# A minibinder on the surface of a peptidylprolyl isomerase

The starting design was an 86-residue minibinder that laid its β-sheet against a eukaryotic peptidylprolyl isomerase and reached into an aromatic pocket with the loop after its fourth strand. All structures and outcomes described here were computed, and none was measured.

Target sequence: MGVTRTVVREGAGRTPNAGEVVKAHYTGRLKDSGHEFDSSRDRGKPLTFVIGIGSVIKGWDEGISEMKLGEASTLHVTSDYGYGREGAGPIPPNADLEFDVELVAIGNDAIPGNSSVSTCEAFGIQLCAVQ

Starting binder: MSEKEKLLEKAKELAEEFLKKNPELKNEKPPVLEKYINGNPMVRVILGRGKDGEVYQLIYFPEKDEFYIIEIPKEVIPAYLLKYLQ

Backbone model:
Amino acid sequence: MGVTRTVVREGAGRTPNAGEVVKAHYTGRLKDSGHEFDSSRDRGKPLTFVIGIGSVIKGWDEGISEMKLGEASTLHVTSDYGYGREGAGPIPPNADLEFDVELVAIGNDAIPGNSSVSTCEAFGIQLCAVQ
Amino acid sequence: MSEKEKLLEKAKELAEEFLKKNPELKNEKPPVLEKYINGNPMVRVILGRGKDGEVYQLIYFPEKDEFYIIEIPKEVIPAYLLKYLQ
Repeated sequence: MGVTRTVVREGAGRTPNAGEVVKAHYTGRLKDSGHEFDSSRDRGKPLTFVIGIGSVIKGWDEGISEMKLGEASTLHVTSDYGYGREGAGPIPPNADLEFDVELVAIGNDAIPGNSSVSTCEAFGIQLCAVQ
Repeated sequence: MSEKEKLLEKAKELAEEFLKKNPELKNEKPPVLEKYINGNPMVRVILGRGKDGEVYQLIYFPEKDEFYIIEIPKEVIPAYLLKYLQ
């Protein structure tokens, strides 16, 4: 209902709390066609965001909040938890979405091969913005 | 002035400093959004859009005096935030 989660690989860590900064890799596609509209892996770095505050779509805030650190899952997001009847950019109206998500950092905790939320991301205005 | 007003002023100050150094984001009136998480304030300033449509936000946590500049791709930013951007 709104968002459901299919675990692909179990995590071993904790889940994030609202207000924590997290890093996640994702690949998003339209459910009906399978068309990929975005991927953090194509950009070579995970997305950093604050969970549970409405900084990302509702399907992410609720779905990723249930993921353990290190978990890889597919989030199945109905259009009302995505972009609804209006759509957005490459996402058409009433589109149900799927996201392959890997939660790679929660605050200072990160899985191997990934950095935690860095001092640059916490304090460096120019350093974090100039990537 | 109230504690709320002081928190908002600090966040605006940080946002102004960032926008001066990143004029390509150009947002003359960056919206300021406030939220309380478990009784702790968090202040968010919507800085502007990058050239690929990504949304830059300043997130300030007054209790720890920490801030983050985060970049959210247009494909995962909630629709309600897009209305604050040009």

At the center of the loop, binder V76 packed against target W60 and made a main-chain hydrogen bond with target I57, while the backbone of binder residues 74 to 77 hydrogen-bonded to target Y83. On either side, binder P73 rested on target L47, and binder P78 on target S55 and V56. Along the sheet, binder K35, M42 and R44 gathered around target I53, binder I59 met target V50, and binder I72 met target F49 and V56. From the first helix, binder F18 reached I125 in the target's C-terminal tail.

Each mutant was built on the baseline, meaning the best design up to that point, and compared with it.

## The fourth strand and the pocket loop

The first mutant combined E66F and I69F, both on the fourth strand, and predicted affinity fell. Binder E66 had made no lasting contact, and I69 had only grazed target E121. The mutant could not be placed on the target with confidence, so there were no new contacts to inspect. Two added rings may have been hard to accommodate beside the tail.

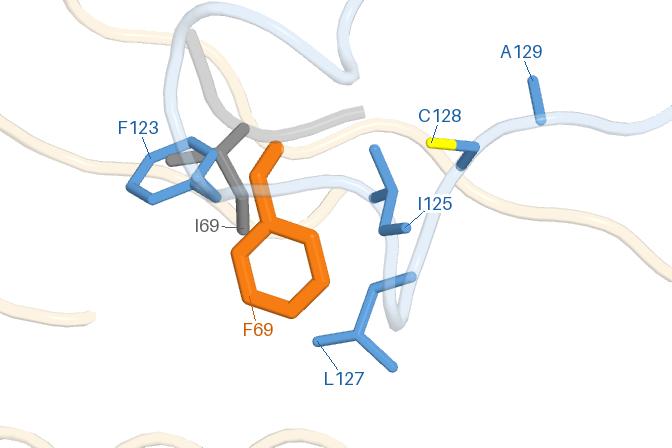
Binder I69F beside target F123, I125 and L127, with the old side chain in gray, the new one in orange and target residues in blue. Only one of the repeated predictions is pictured each time, with dashes for its possible hydrogen bonds; some don't hold up in repeat predictions, and the text doesn't count them.

Q57N with P78T also lowered predicted affinity. Binder Q57, on the third strand, had just reached target S55, and P78 had lain against target S55 and V56. No reliable pose emerged. Asparagine has a shorter reach than glutamine, and threonine lacks the ring that restrains proline's backbone, so either could have loosened this side of the loop.

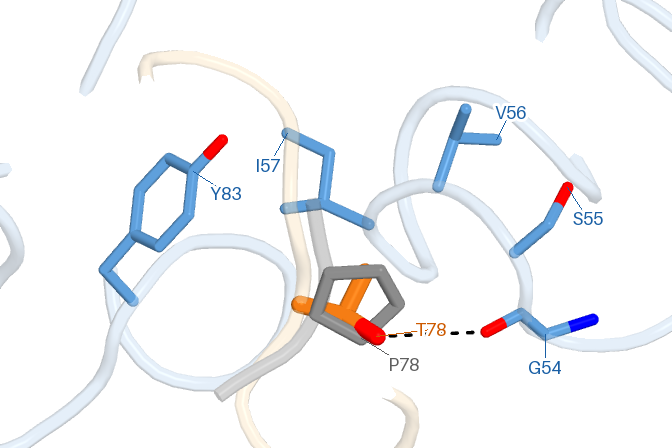
Binder P78T with target G54, S55, V56, I57 and Y83.

With Q57L and V76M, predicted affinity fell steeply. Leucine removed the polar group near target S55, and methionine put a long, flexible chain where a compact valine had sat against target W60. The pose was again uncertain, leaving a poor fit in the pocket as only one possible explanation.

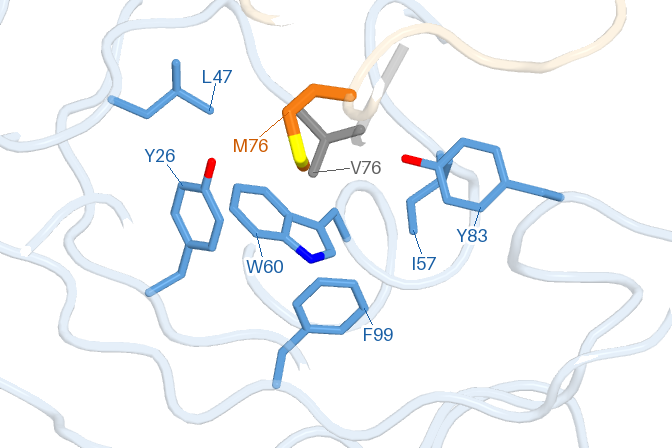
Binder V76M among target Y26, L47, I57, W60 and F99.

Next came E66L and V76F, for which predicted affinity dropped. Binder position 66 had offered no stable contact to lose, whereas V76 had both packed in the pocket and bonded to it through its backbone. This mutant also lacked a trustworthy pose. Together with the methionine result, it suggested that larger side chains might disturb the seating of the loop, although neither was tested alone.

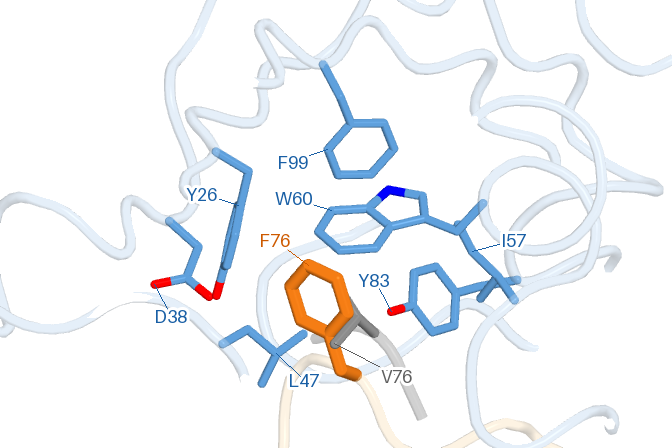
Binder V76F with target Y26, I57, W60, Y83 and F99.

## The sheet and the target's tail

I70F together with K74E raised predicted affinity, and both mutations entered the baseline. On the fourth strand, binder I70 had only skimmed target T48, F49 and V50. Phenylalanine packed against that stretch and reached target V21 too, as a broad nonpolar side chain can on a sheet surface. In the loop, E74 kept the backbone bond to target Y83 despite the charge reversal. Binder E75 gained contact with target P90, while binder Y68 left target V21 and binder I72 left target V56. Fuller packing at position 70 was the likeliest benefit, but the pair could not be separated.

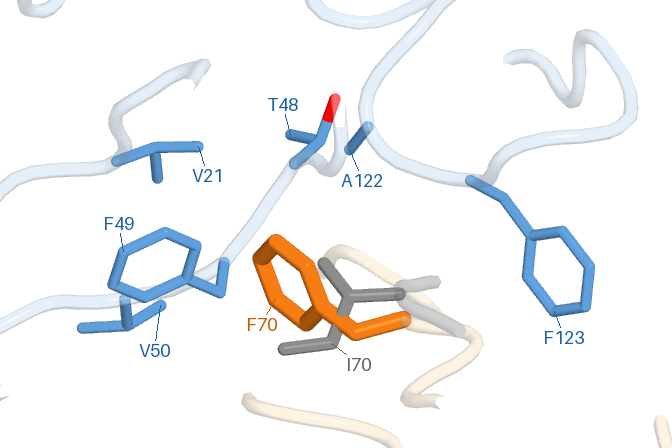
Binder I70F over target V21, T48, F49 and V50.

Predicted affinity was essentially unchanged by Y56L and F70L, so the baseline stood. Binder position 56, on the third strand, had no persistent target contact with either side chain. L70 held on to target T48 and F49 but gave up V21 and V50, and binder Y68 returned to target V21. Binder R44 and Y80 each lost a contact with target G54. Leucine apparently covered enough of the patch, which argued against a strict need for a ring.

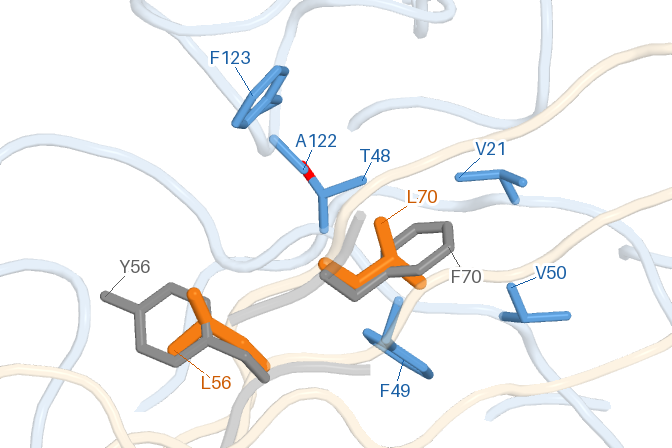
Binder F70L and Y56L, with target V21, T48, F49 and V50.

The next mutant carried F18Y and F67A, and predicted affinity rose. Binder F18 no longer had a steady partner in the baseline, but tyrosine packed against target I125. On the fourth strand, F67 had leaned on target A129 and V130, whereas alanine sat against target L127. Binder Y68 and F70 picked up target T119 and F123, respectively, though binder Y80 no longer packed on target G54. Removing the ring at position 67 may have let the tail settle closer to the strand. Both mutations were carried forward.

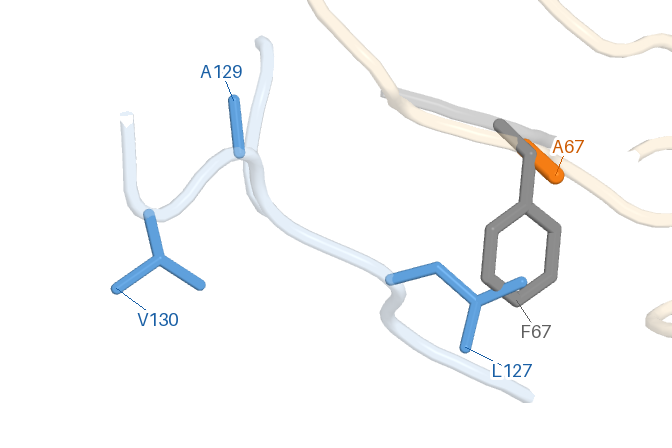
Binder F67A next to target L127, A129 and V130.

E66R and E71L brought a rise in predicted affinity and joined the baseline. Binder E71 had hardly reached target L47, but leucine packed against target F123, giving that ring a nonpolar partner. R66 only brushed target A129, where the glutamate had packed on target C128, so its contacts offered little explanation. Binder Y18 moved from target I125 to L127, and binder Q57 now packed on target S55 and hydrogen-bonded to its backbone. The recent contacts of binder Y68 and F70 with target T119 and F123 disappeared. The leucine looked the more plausible contributor, though it was never isolated.

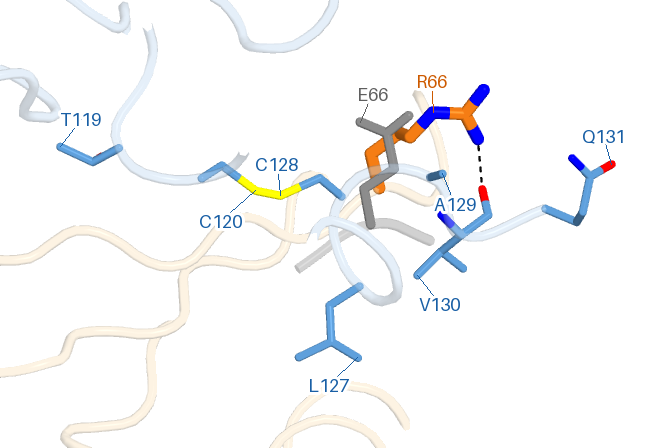
Binder E66R near target C120, L127, C128 and A129.

Introducing Y68Q and I77Y sent predicted affinity sharply down. Binder Y68 had by now come to lie on target I111 and P112, and glutamine abandoned them for glancing contact with target V21 and S118. Y77 kept the backbone bond to target Y83 and packed on target S55, but binder Q57 lost its hold on that serine and binder Y80 lost its bond to target G54. The missing ring at 68 and crowding by the new ring at 77 could both have mattered.

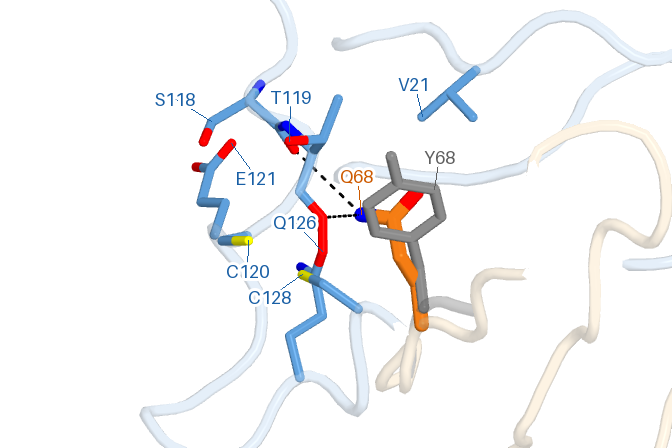
Binder Y68Q with target V21, S118, T119 and C120.

A large fall in predicted affinity followed D65Q and I69M. Binder position 65 merely exchanged a faint contact with target V130 for one with Q131. Binder I69 had packed against target L127, whereas methionine only grazed target G124 and I125. Binder Q57 and Y68 also lost packing on target S55 and I111, respectively. Isoleucine's branched side chain suits a β-strand, and it may have supported the tail better than either methionine or the earlier phenylalanine.

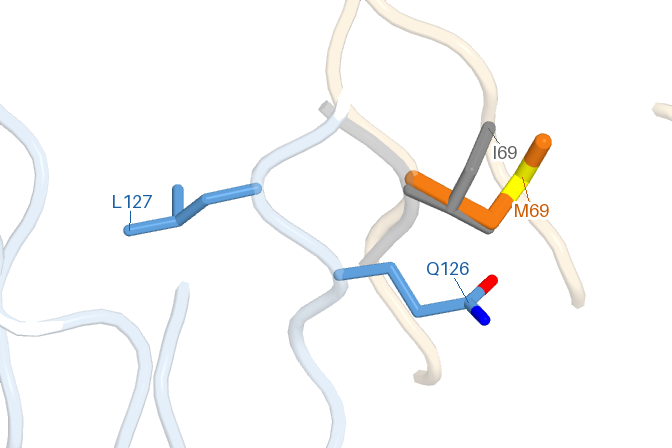
Binder I69M beside target Q126 and L127.

When L14I was paired with A67Q, predicted affinity fell a long way. In the first helix, binder L14 had lightly touched target L127 and V130, and isoleucine made no lasting contact. Q67 lost the main-chain hydrogen bond that A67 had formed with target L127. Binder Q57 gained a bond to target S55, but binder Y68, V76 and Y80 lost contacts with target I111, F99 and G54, respectively. As with the original phenylalanine, a larger side chain at 67 may have kept the two backbones apart.

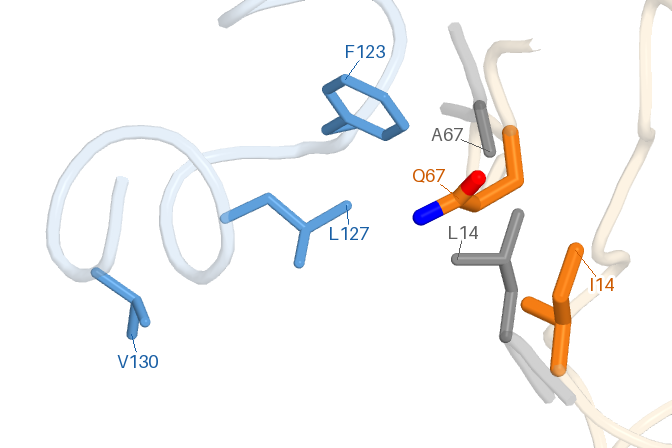
Binder A67Q and L14I with target F123, L127 and V130.

## The pocket rim and the first helix

Y18I with E75H reduced predicted affinity. Binder Y18 had packed on target L127, while the smaller isoleucine barely reached target V130. On the pocket rim, binder E75 had lain against target F37, D38 and P90, uncomfortably close to the aspartate's negative charge. Histidine removed that pairing, traded target D38 for I91 and kept the backbone bond to target Y83. Any relief was perhaps outweighed by the lost tail packing and by binder V76 slipping from target F99.

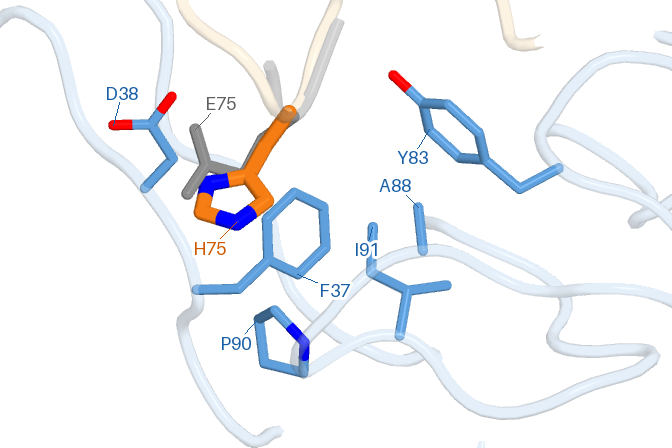
Binder E75H among target F37, D38, P90 and I91.

E75R and I77V left predicted affinity about where it was, and neither was kept. Binder R75 packed on the same target residues as the glutamate, now with a charge opposite to that of target D38, but no salt bridge appeared. Both mutated positions retained their backbone bonds to target Y83. Binder R44 gained target S55, while binder Y68 lost target I111 and binder V76 lost target F99. The loop seemed to rely mainly on its main chain here.

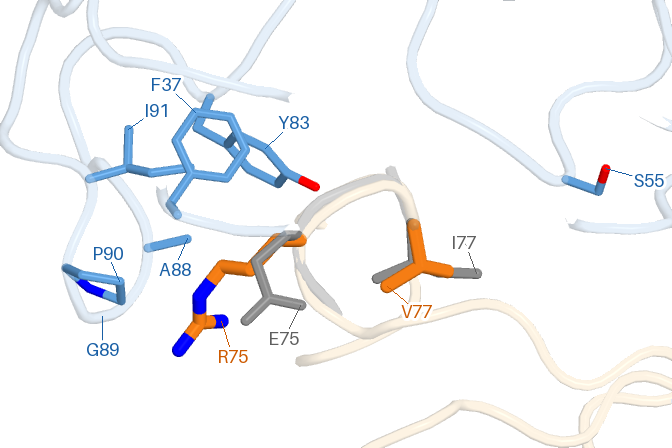
Binder E75R and I77V with target F37, S55, Y83 and P90.

For E17H and P73E, predicted affinity plunged. Binder E17 had had no regular partner, and histidine found target A122 and F123. At the entrance to the loop, however, E73 lost the proline's packing on target L47, and the binder shifted on the target. Contacts of binder I37, V76 and Y80 with target I53, F99 and G54, respectively, went as well. Proline had probably both covered the leucine and held the loop in shape.

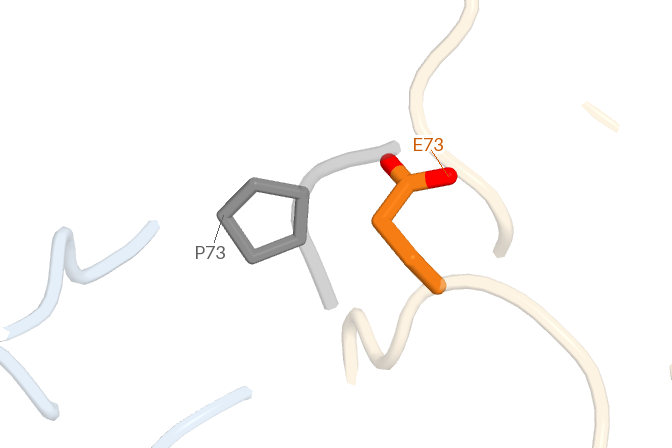
Binder P73E, with the old binder superposed on the new pose and no target residue near enough to be drawn.

Predicted affinity declined with R66Y and E75K. Binder Y66 packed on target C120 and C128, where arginine had scarcely met the tail, and K75 added target I91 to the glutamate's partners. Binder Y18 and F61 gained target I125 and V21, but binder Q57, V76 and Y68 lost packing on target S55, F99 and I111, respectively. Those losses may have counted for more, though the contacts gave no clear answer. Once again, removing the like charge beside target D38 brought no net gain.

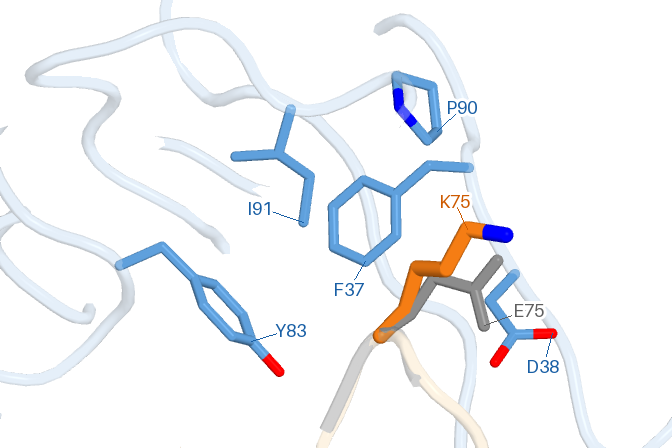
Binder E75K with target F37, D38, Y83, P90 and I91.

K10E and E17Y, both in the first helix, led to lower predicted affinity. Binder K10 had brushed target V130, and glutamate did not, while Y17 made only marginal contact with target C120 and L127. Binder E13 and Y60 gained target F123 and I125, and binder D65 formed a main-chain bond with target Q126, but binder V76 lost target F99. The contacts did not readily explain the fall.

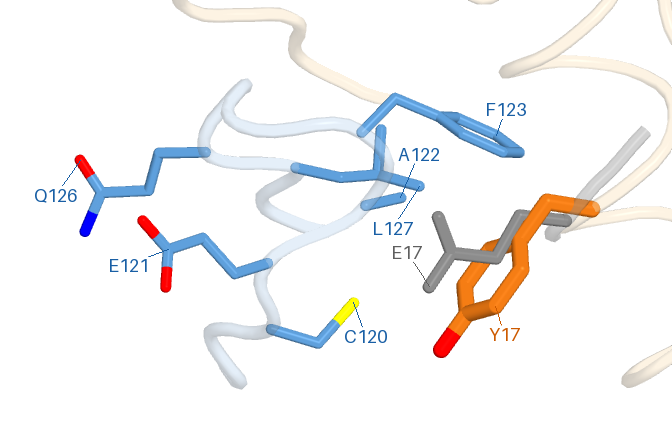
Binder E17Y near target C120, F123, Q126 and L127.

## The interface as a whole

The best design was the baseline reached with E66R and E71L, which also carried F18Y, F67A, I70F and K74E. Its predicted affinity was far above that of the start, and its interface was modelled with confidence.

Final binder: MSEKEKLLEKAKELAEEYLKKNPELKNEKPPVLEKYINGNPMVRVILGRGKDGEVYQLIYFPEKDRAYIFLIPEEVIPAYLLKYLQ

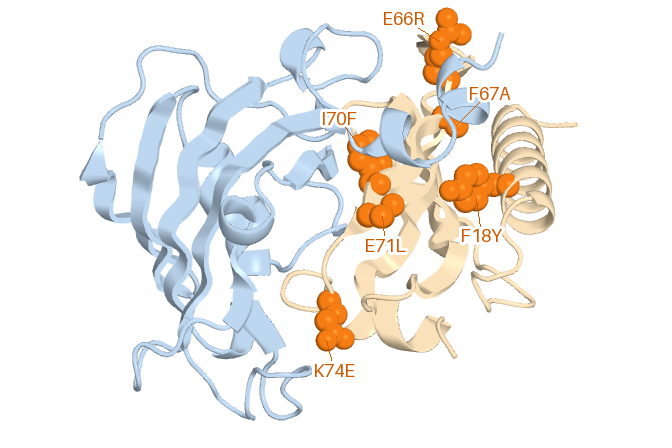
The final complex, with the target in pale blue, the binder in pale orange and side chains that differ from the start as orange spheres.

Since mutations always came in pairs, the preferences at single positions remain inferences. At the pocket, the predictions favor a compact valine at binder position 76 against target W60 and F99, prolines at 73 and 78, and a loop backbone free to bond with target I57 and Y83. Beside it, they favor keeping binder Q57 on target S55, and the contacts of binder I37, M42, R44 and Y80 around target I53 and G54.

Along the fourth strand, the predictions favor phenylalanine or leucine at binder position 70 over target T48 and F49, leucine at 71 against target F123, and tyrosine at 68 on target I111 and P112. Target L127 was best served by binder Y18, I69 and a small A67 whose backbone could pair with it.

The predictions argue against extra bulk at binder positions 67 and 76, a ring at 77, and aromatic or large nonpolar residues at the peripheral positions 17 and 66. They offer no support for swapping binder E75 simply to complement the charge of target D38.